Target, a globin from an Alphaproteobacteria bacterium: MTIMSVQGENILESLELVSEAQGDLTEPVYAILFDAHPELEPLFALDTDGGVRGSMLQYALECIMDYIGDRTLVTNFVSSSRYVHHGYGVPEHDFDDFFVAIKQCCQATLGARWTDAMDAEWQAMLKDLSNMKGI

Starting nanobody binder, numbered sequentially along the chain: QVKLQESGGGLVQPGGSLRLSCASSVPVSSLRRMGWYRQAPGKQRELVAGIRIFGYKIYADSVKGRFTISRDDAKNTVFLQMNSLTTEDTAVYYCNAQRRRDGDIIDYWGQGTQVTVSS

The two are predicted to dock like this:
């Protein structure tokens, strides 16, 4: 039995393939996010070097890694992110839309390499994350 | 071409610790997946610990809580810290890494380093 195969294997594999193809995912993820939610783009007008956008993407990826790992921190990560984004004037639901944008970026990048197993695992994770409210 | 060189094996008493190192001839940041495997006499080679994208770590159940895999990009090295060793951990330990080339996944293996846990 190979033990490199893990819970969330299809999510991990999709991210590895996308990273090999795209490198930094920040620009393509935000392009998808702003296409779906154009009202969000002006909120990043002062992020001229992309540092805030990069940090937010990194935090979202850390949430995904915890979700497919031991899930000890992910509820707190999601709750805290919604609170922090609210403090910056970003609507609360936008963090959930961020996970959707990441999935869509992966799907668009992989094209024919995107499998039904990848789609199913991503959809299940997104549903679970959207239901997390914190304490 | 990727060359992997293990070091740090040896003889240790039960309950002891060892730290294995795997030096890479290329930046470890350019490698797809890295891990440690082991093979005891008469047994199949098995995964001990692995590192995947974004630092995601995988451990065999038999070593969870006792072994820690880590990566140091500046040193081009992957480490395996092995604590609370038992005689069941006696094996040759191999470093493995993958690289994608022209759509193919290519595995690279080190030569192995012997770990012996004995009184």
């Amino acid at each position: 039995m190979t033990i490199m195969s893990v819970q969330g294997e299809n999510i991990l594999e999709s991210l590895e393939l996308v990273s090999e193809a795209q490198g930094d995912l920040t620009e393509p993820v935000y392009a998808i996010l702003f296409d779906a939610h154009p009202e969000l783009e002006p909120l990043f007008a002062l992020d001229t070097d992309g540092g805030v956008r990069g940090s937010m993407l990194q935090y979202a990826l850390e949430c995904i890694m915890d979700y497919i790992g031991d899930r000890t921190l992910v509820t707190n990560f999601v709750s805290s992110s919604r609170y922090v984004h609210h403090g910056y004037g970003v609507p609360e639901h936008d963090f959930d839309d961020f996970f959707v944008a990441i999935k869509q970026c992966c799907q668009a990048t992989l094209g024919a390499r995107w499998t039904d197993a990848m789609d199913a695992e991503w959809q299940a994770m997104l549903k679970d994350l959207s239901n997390m409210k914190g304490i | 071409q990727v060359k992997l060189q293990e070091s740090g094996g040896g003889l240790v008493q039960p309950g002891g610790s060892l730290r294995l190192s795997c030096a890479s001839s290329v930046p470890v940041s350019s490698l797809r997946r890295m891990g440690w495997y082991r093979q005891a006499p008469g047994k199949q080679r098995e995964l001990v610990a692995g590192i995947r994208i974004f630092g995601y770590k995988i451990y065999a159940d038999s070593v969870k809580g006792r072994f820690t895999i880590s990566r140091d990009d500046a040193k081009n090295t992957v480490f395996l810290q092995m604590n609370s060793l038992t005689t069941e951990d006696t094996a040759v330990y191999y470093c493995n890494a993958q690289r994608r080339r022209d759509g193919d996944i290519i595995d690279y293996w080190g030569q192995g380093t012997q770990v012996t846990v004995s009184s």

All structures and binding outcomes here are computed predictions, not measurements.

## Variant 1

Do the binder substitutions G50E, F54L and R100Y improve binding?

Prediction: No, binding is far worse than for the starting design, the first incumbent.

No reliable pose emerges. In the binder's CDR2, Gly50 grazes target Met4 and Phe54 packs against Leu15, Leu61 and Met65, while CDR3's Arg100 forms a salt bridge with target Glu20. Any of the changes could be responsible.

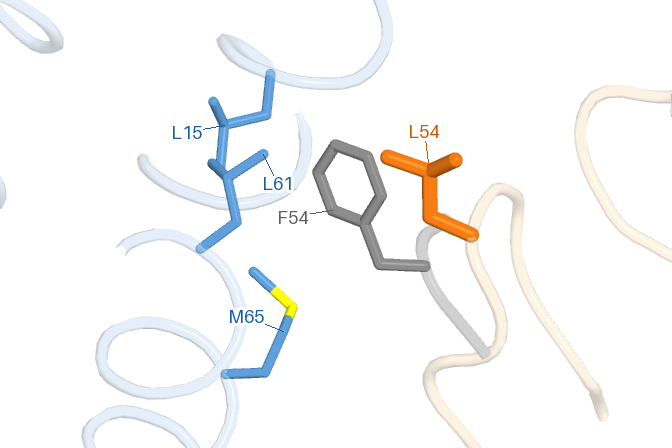
F54L overlaid on the earlier pose near Leu15, Leu61 and Met65, with the old side chain gray, the new orange and target residues blue. Throughout, dashed lines are the polar contacts of just the one model drawn; the text counts only contacts that most of the models share.

## Variant 2

Is it true that R32Y, G50W and Y56K leave binding unaffected?

Prediction: No, it drops sharply.

The complex cannot be placed confidently. Tyrosine forfeits the salt bridges from CDR1's Arg32 to target Glu13, Glu16 and Glu20. Lysine brings charge where Tyr56 lies against target Val6, Leu12, Met65 and Ile68, and tryptophan may crowd position 50.

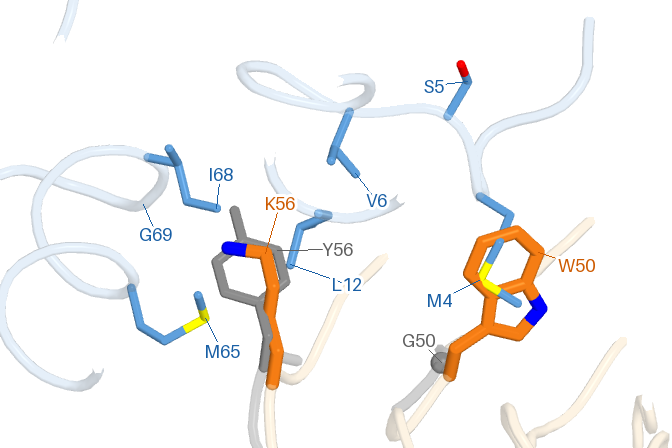
Y56K and G50W overlaid on the earlier pose near target Met4, Val6 and Ile68.

## Variant 3

How does R32H, G50I and R52H together stack up against the incumbent?

Prediction: Far behind it.

The pose is uncertain. Binder Arg52 pairs with target Glu9 and Glu16 and hydrogen-bonds to Met4's backbone. Histidine, shorter and mostly neutral, probably replaces neither arginine well, though isoleucine's bulk may also matter.

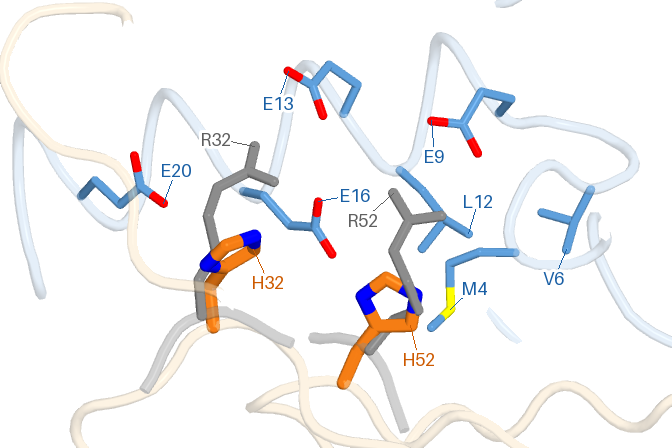
R52H and R32H overlaid on the earlier pose near target Glu9, Glu13 and Glu16.

## Variant 4

Do R52E, I53S and R100W strengthen binding?

Prediction: No, they weaken it greatly.

No dependable pose remains. Glutamate at 52 would face the target's own glutamates, making repulsion plausible. Serine also trims Ile53's packing surface against target Glu16, and tryptophan cannot form Arg100's salt bridge.

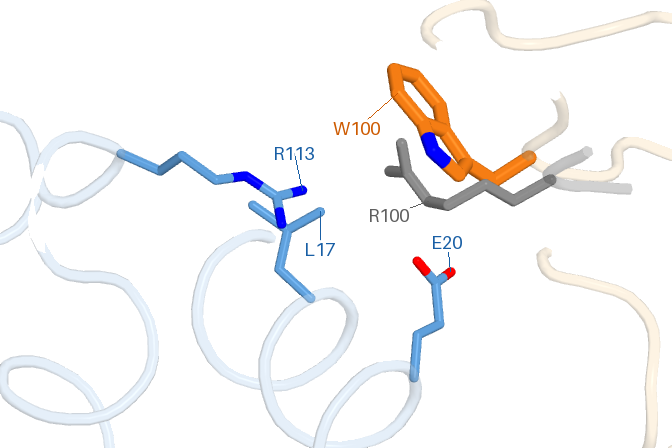
R100W overlaid on the earlier pose near target Leu17, Glu20 and Arg113.

## Variant 5

Is binding indifferent to R33L, F54P and Y56L?

Prediction: No, it falls steeply.

The binder finds no clear placement. It gives up Arg33's salt bridges to target Glu9, Glu13 and Glu16 along with both CDR2 aromatic rings, and proline may distort that loop.

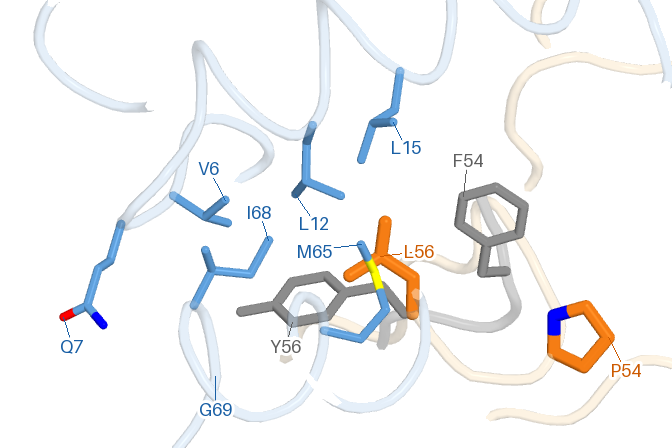
Y56L and F54P overlaid on the earlier pose near target Leu12, Leu15 and Met65.

## Variant 6

Where do I53K, Y56N and I58L leave the binder?

Prediction: Ahead of the incumbent.

The pose shifts. In CDR2, Lys53 still packs on target Glu16 and adds a salt bridge to Glu20. Asn56 keeps only Leu12 from tyrosine's broad contact, and Leu58 merely brushes Met4 and Val6, where isoleucine packed. Binder Arg32 trades target Glu16 and Glu20 for Glu9. Added positive charge on an acidic surface may outweigh the lost packing. All three substitutions carry forward.

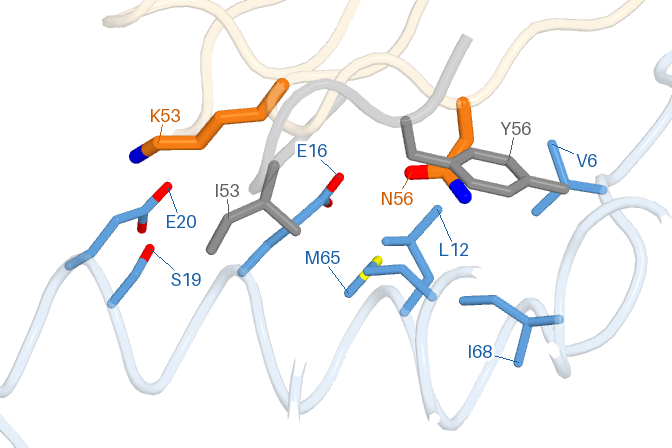
Y56N and I53K near target Leu12, Glu16 and Glu20.

## Variant 7

Do R32H, F54T and R100Y help binding?

Prediction: No, it is much worse.

There is no trustworthy pose. In the new incumbent, Arg32 pairs with target Glu9 and Glu13, and Arg100 with Glu13, Glu16 and Glu20. Losing both charges may be too much, and threonine offers Leu15 and Met65 little hydrophobic surface.

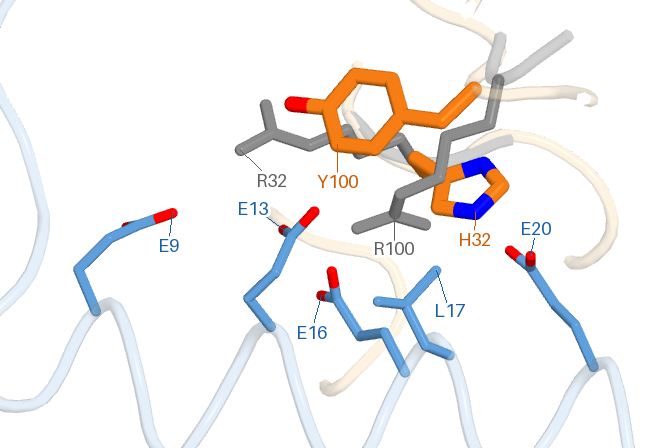
R100Y and R32H overlaid on the earlier pose near target Glu9, Glu13 and Glu20.

## Variant 8

Is it true that F54L and D107Q make no difference?

Prediction: No, binding drops heavily.

The placement becomes unreliable. Binder Phe54 packs on target Leu15, Glu16, Ser19 and Met65, while CDR3's Asp107 has no lasting contact. Leucine stays hydrophobic, so the contacts hardly explain so large a loss.

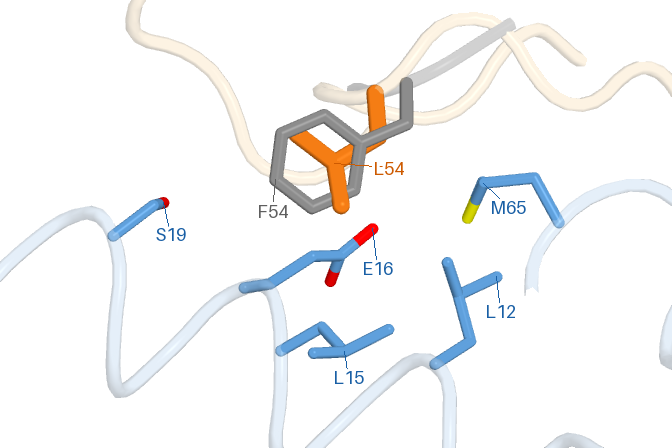
F54L near target Leu15, Glu16 and Met65.

## Variant 9

How does R32D with R52H compare with the incumbent?

Prediction: It trails badly.

No convincing pose forms. Both binder arginines pair with target Glu9 and Glu13, and Arg52 also with Glu16. Removing them and adding an acid likely spoils the charge match.

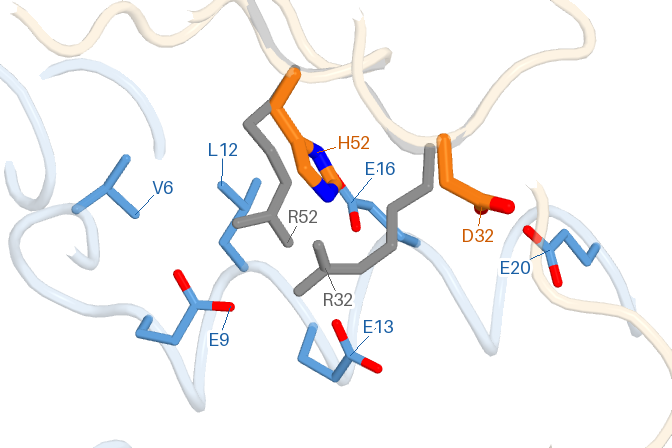
R52H and R32D overlaid on the earlier pose near target Glu9, Glu13 and Glu16.

## Variant 10

Do R32N, F54L and K57V tighten binding?

Prediction: No, it is far weaker.

The pose is again doubtful. Neutral asparagine cannot keep Arg32's salt bridges, and leucine shrinks position 54. CDR2's Lys57 makes no steady contact, but valine further lowers the binder's positive charge.

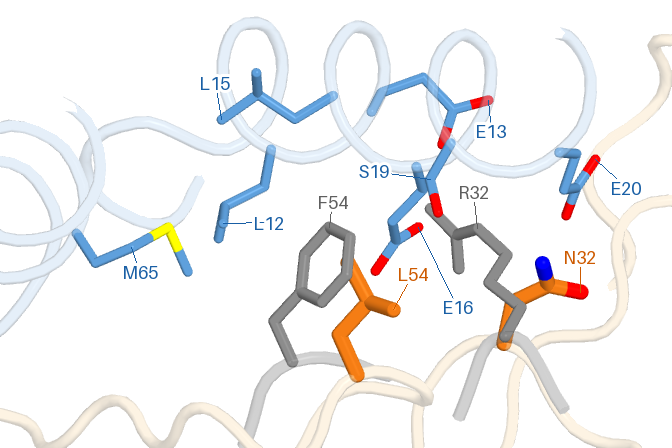
F54L and R32N near target Glu13, Leu15 and Met65.

## Variant 11

Would Y59Q and R100Y leave binding unchanged?

Prediction: No, it rises.

Tyr100 gives up arginine's salt bridges but packs along target Glu13, Glu16 and Leu17 and hydrogen-bonds to Glu16. A ring can rest on the carbon stems of glutamates, which may compensate. CDR2's position 59 only grazes target Met4 before and after, while framework Leu47 now packs on it. Both substitutions join the incumbent, with neither isolated as the cause.

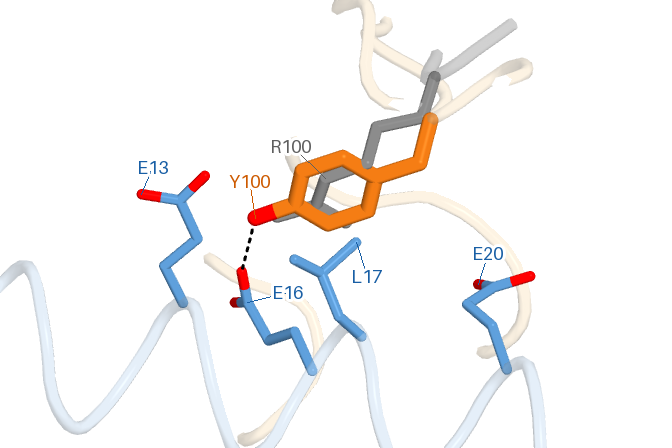
R100Y near target Glu13, Glu16 and Leu17.

## Variant 12

How does the binder fare with S30G, R52Y and F54Y?

Prediction: Far behind the incumbent.

No pose is well supported. Tyrosine at 52 removes the salt bridges to target Glu9 and Glu16, and at 54 brings a hydroxyl toward hydrophobic Leu15 and Met65. CDR1's Ser30 only skims target Glu20, though glycine could loosen its loop.

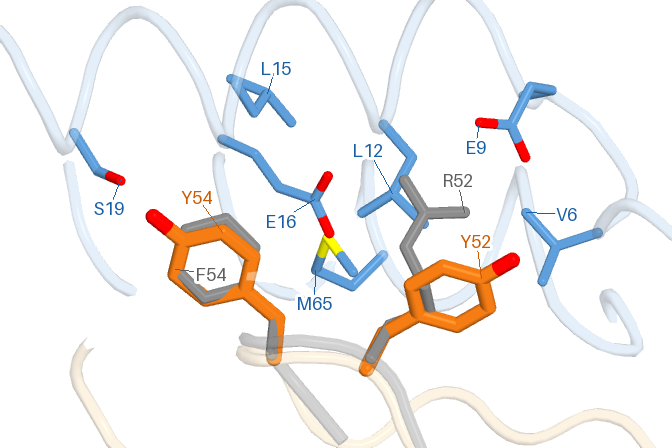
R52Y and F54Y overlaid on the earlier pose near target Glu9, Glu16 and Met65.

## Variant 13

Do R33G, F54L and D107Q make the binder bind better?

Prediction: Yes, binding goes up.

Arg33 has no steady contact by now, and Leu54 keeps phenylalanine's packing on target Leu15, Glu16 and Met65. Gly33 and Gln107 lightly touch the target's N-terminal loop. There, binder Arg32 and Arg52 gain hydrogen bonds to Met4's backbone, and framework Tyr37 to Thr2's.

Removing Arg33 may make room for that loop. F54L and D107Q fared poorly in variant 8, so their effect seems to depend on R33G or the intervening substitutions. All three are kept.

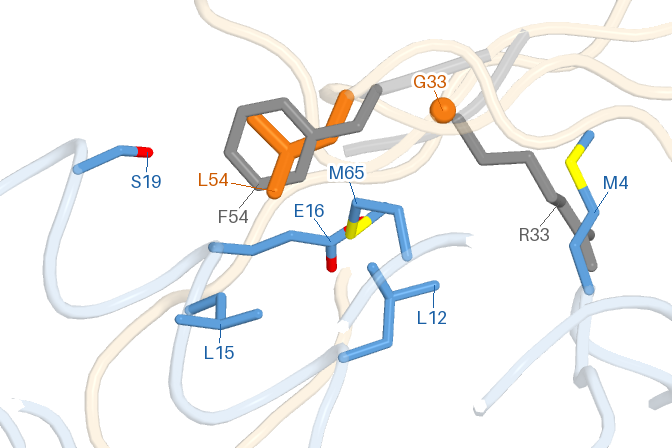
F54L and R33G near target Met4, Leu15 and Met65.

## Variant 14

Is it true that L54F and Y100R leave binding unaffected?

Prediction: Yes, essentially unaffected.

Phe54 covers the same target patch plus Ser19, and Arg100 restores salt bridges to Glu13 and Glu16 while packing on Leu17. Either pair of residues appears to suit this surface, though opposing effects could cancel. The incumbent stays.

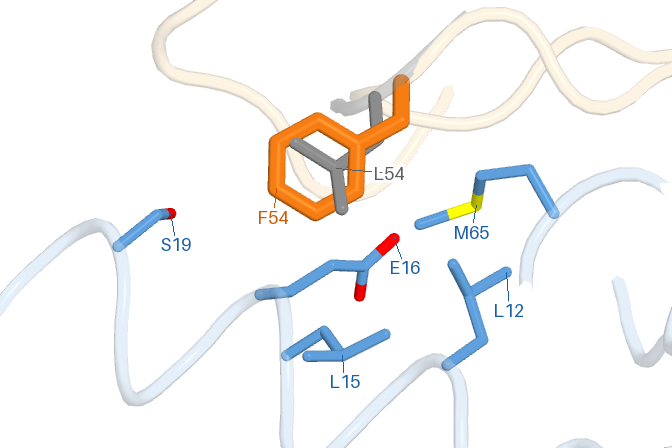
L54F near target Leu15, Ser19 and Met65.

## Variant 15

How does S30E, L54V and N96K together measure up?

Prediction: Far below the incumbent.

The model settles on no clear pose. Glu30 would sit near target Glu20, risking repulsion, and valine may be too short to reach Leu15 and Met65. Lysine could crowd target Met4, which CDR3's Asn96 just touches.

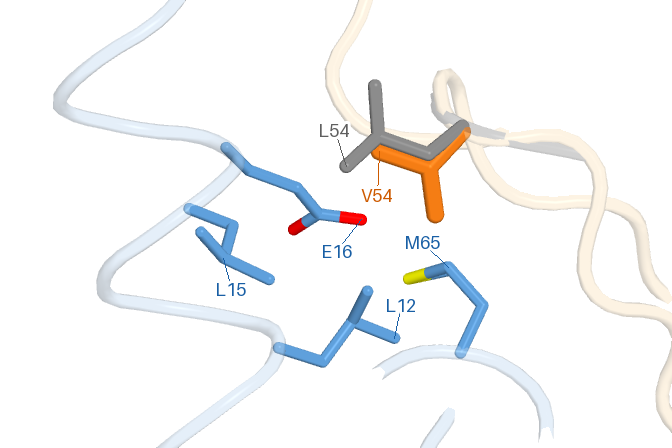
L54V overlaid on the earlier pose near target Leu15, Glu16 and Met65.

## Variant 16

Do R32Q, L54F and N96Y improve binding?

Prediction: No, it worsens greatly.

The pose cannot be trusted. Phe54 was tolerated in variant 14, so suspicion falls on losing Arg32's salt bridge to target Glu9, or on tyrosine's bulk beside Met4.

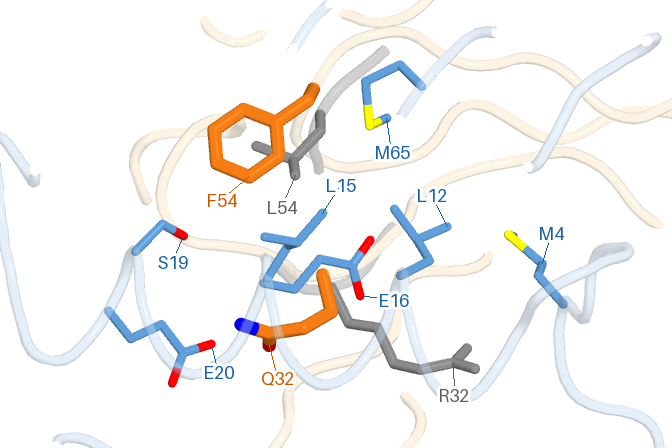
L54F and R32Q overlaid on the earlier pose near target Met4, Leu15 and Met65.

## Variant 17

Would binding hold steady with L54I and L58F?

Prediction: No, it drops sharply.

Ile54 keeps leucine's contacts and adds target Leu12. Leu58, however, now packs on target Met4, Ser5 and Val6, whereas Phe58 only grazes Val6. CDR3's Gln98 also loses its hydrogen bond to Met4's backbone. The ring may unsettle the target's N-terminal loop, though isoleucine could contribute.

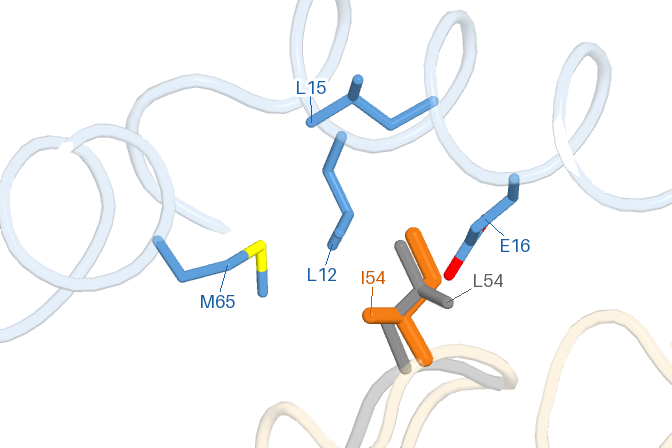
L54I near target Leu12, Leu15 and Met65.

## What this target wants

The best design is variant 13, carrying R33G, I53K, F54L, Y56N, I58L, Y59Q, R100Y and D107Q. It is predicted to bind far better than the start, with moderate confidence in its interface.

Final sequence: QVKLQESGGGLVQPGGSLRLSCASSVPVSSLRGMGWYRQAPGKQRELVAGIRKLGNKLQADSVKGRFTISRDDAKNTVFLQMNSLTTEDTAVYYCNAQRYRDGDIIQYWGQGTQVTVSS

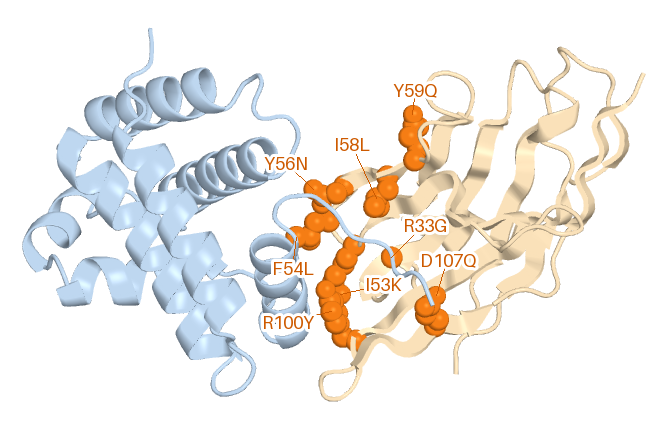
The final complex, with the target pale blue, the binder pale orange and side chains that differ from the start as orange spheres.

The predictions favor positive charge facing the target's acidic helix: binder Arg32 at Glu9, Arg52 at Glu9 and Glu16, and Lys53 at Glu20. They favor leucine or phenylalanine at 54 against target Leu15 and Met65, and tyrosine or arginine at 100 along Glu13, Glu16 and Leu17, depending on the surrounding sequence. Asparagine suffices at 56, beside target Leu12.

The target's N-terminal loop is held by packing from binder Leu58, Gln98 and Ile105, and by backbone hydrogen bonds from Arg32, Tyr37, Arg52 and Gln98. A small residue at 33 may leave it room.

The predictions disfavor replacing Arg32 or Arg52, placing acids near the target's glutamates, shrinking position 54 below leucine, and adding bulk at 50, 58 or 96. Each of these changes came with others, so the warnings remain inferences.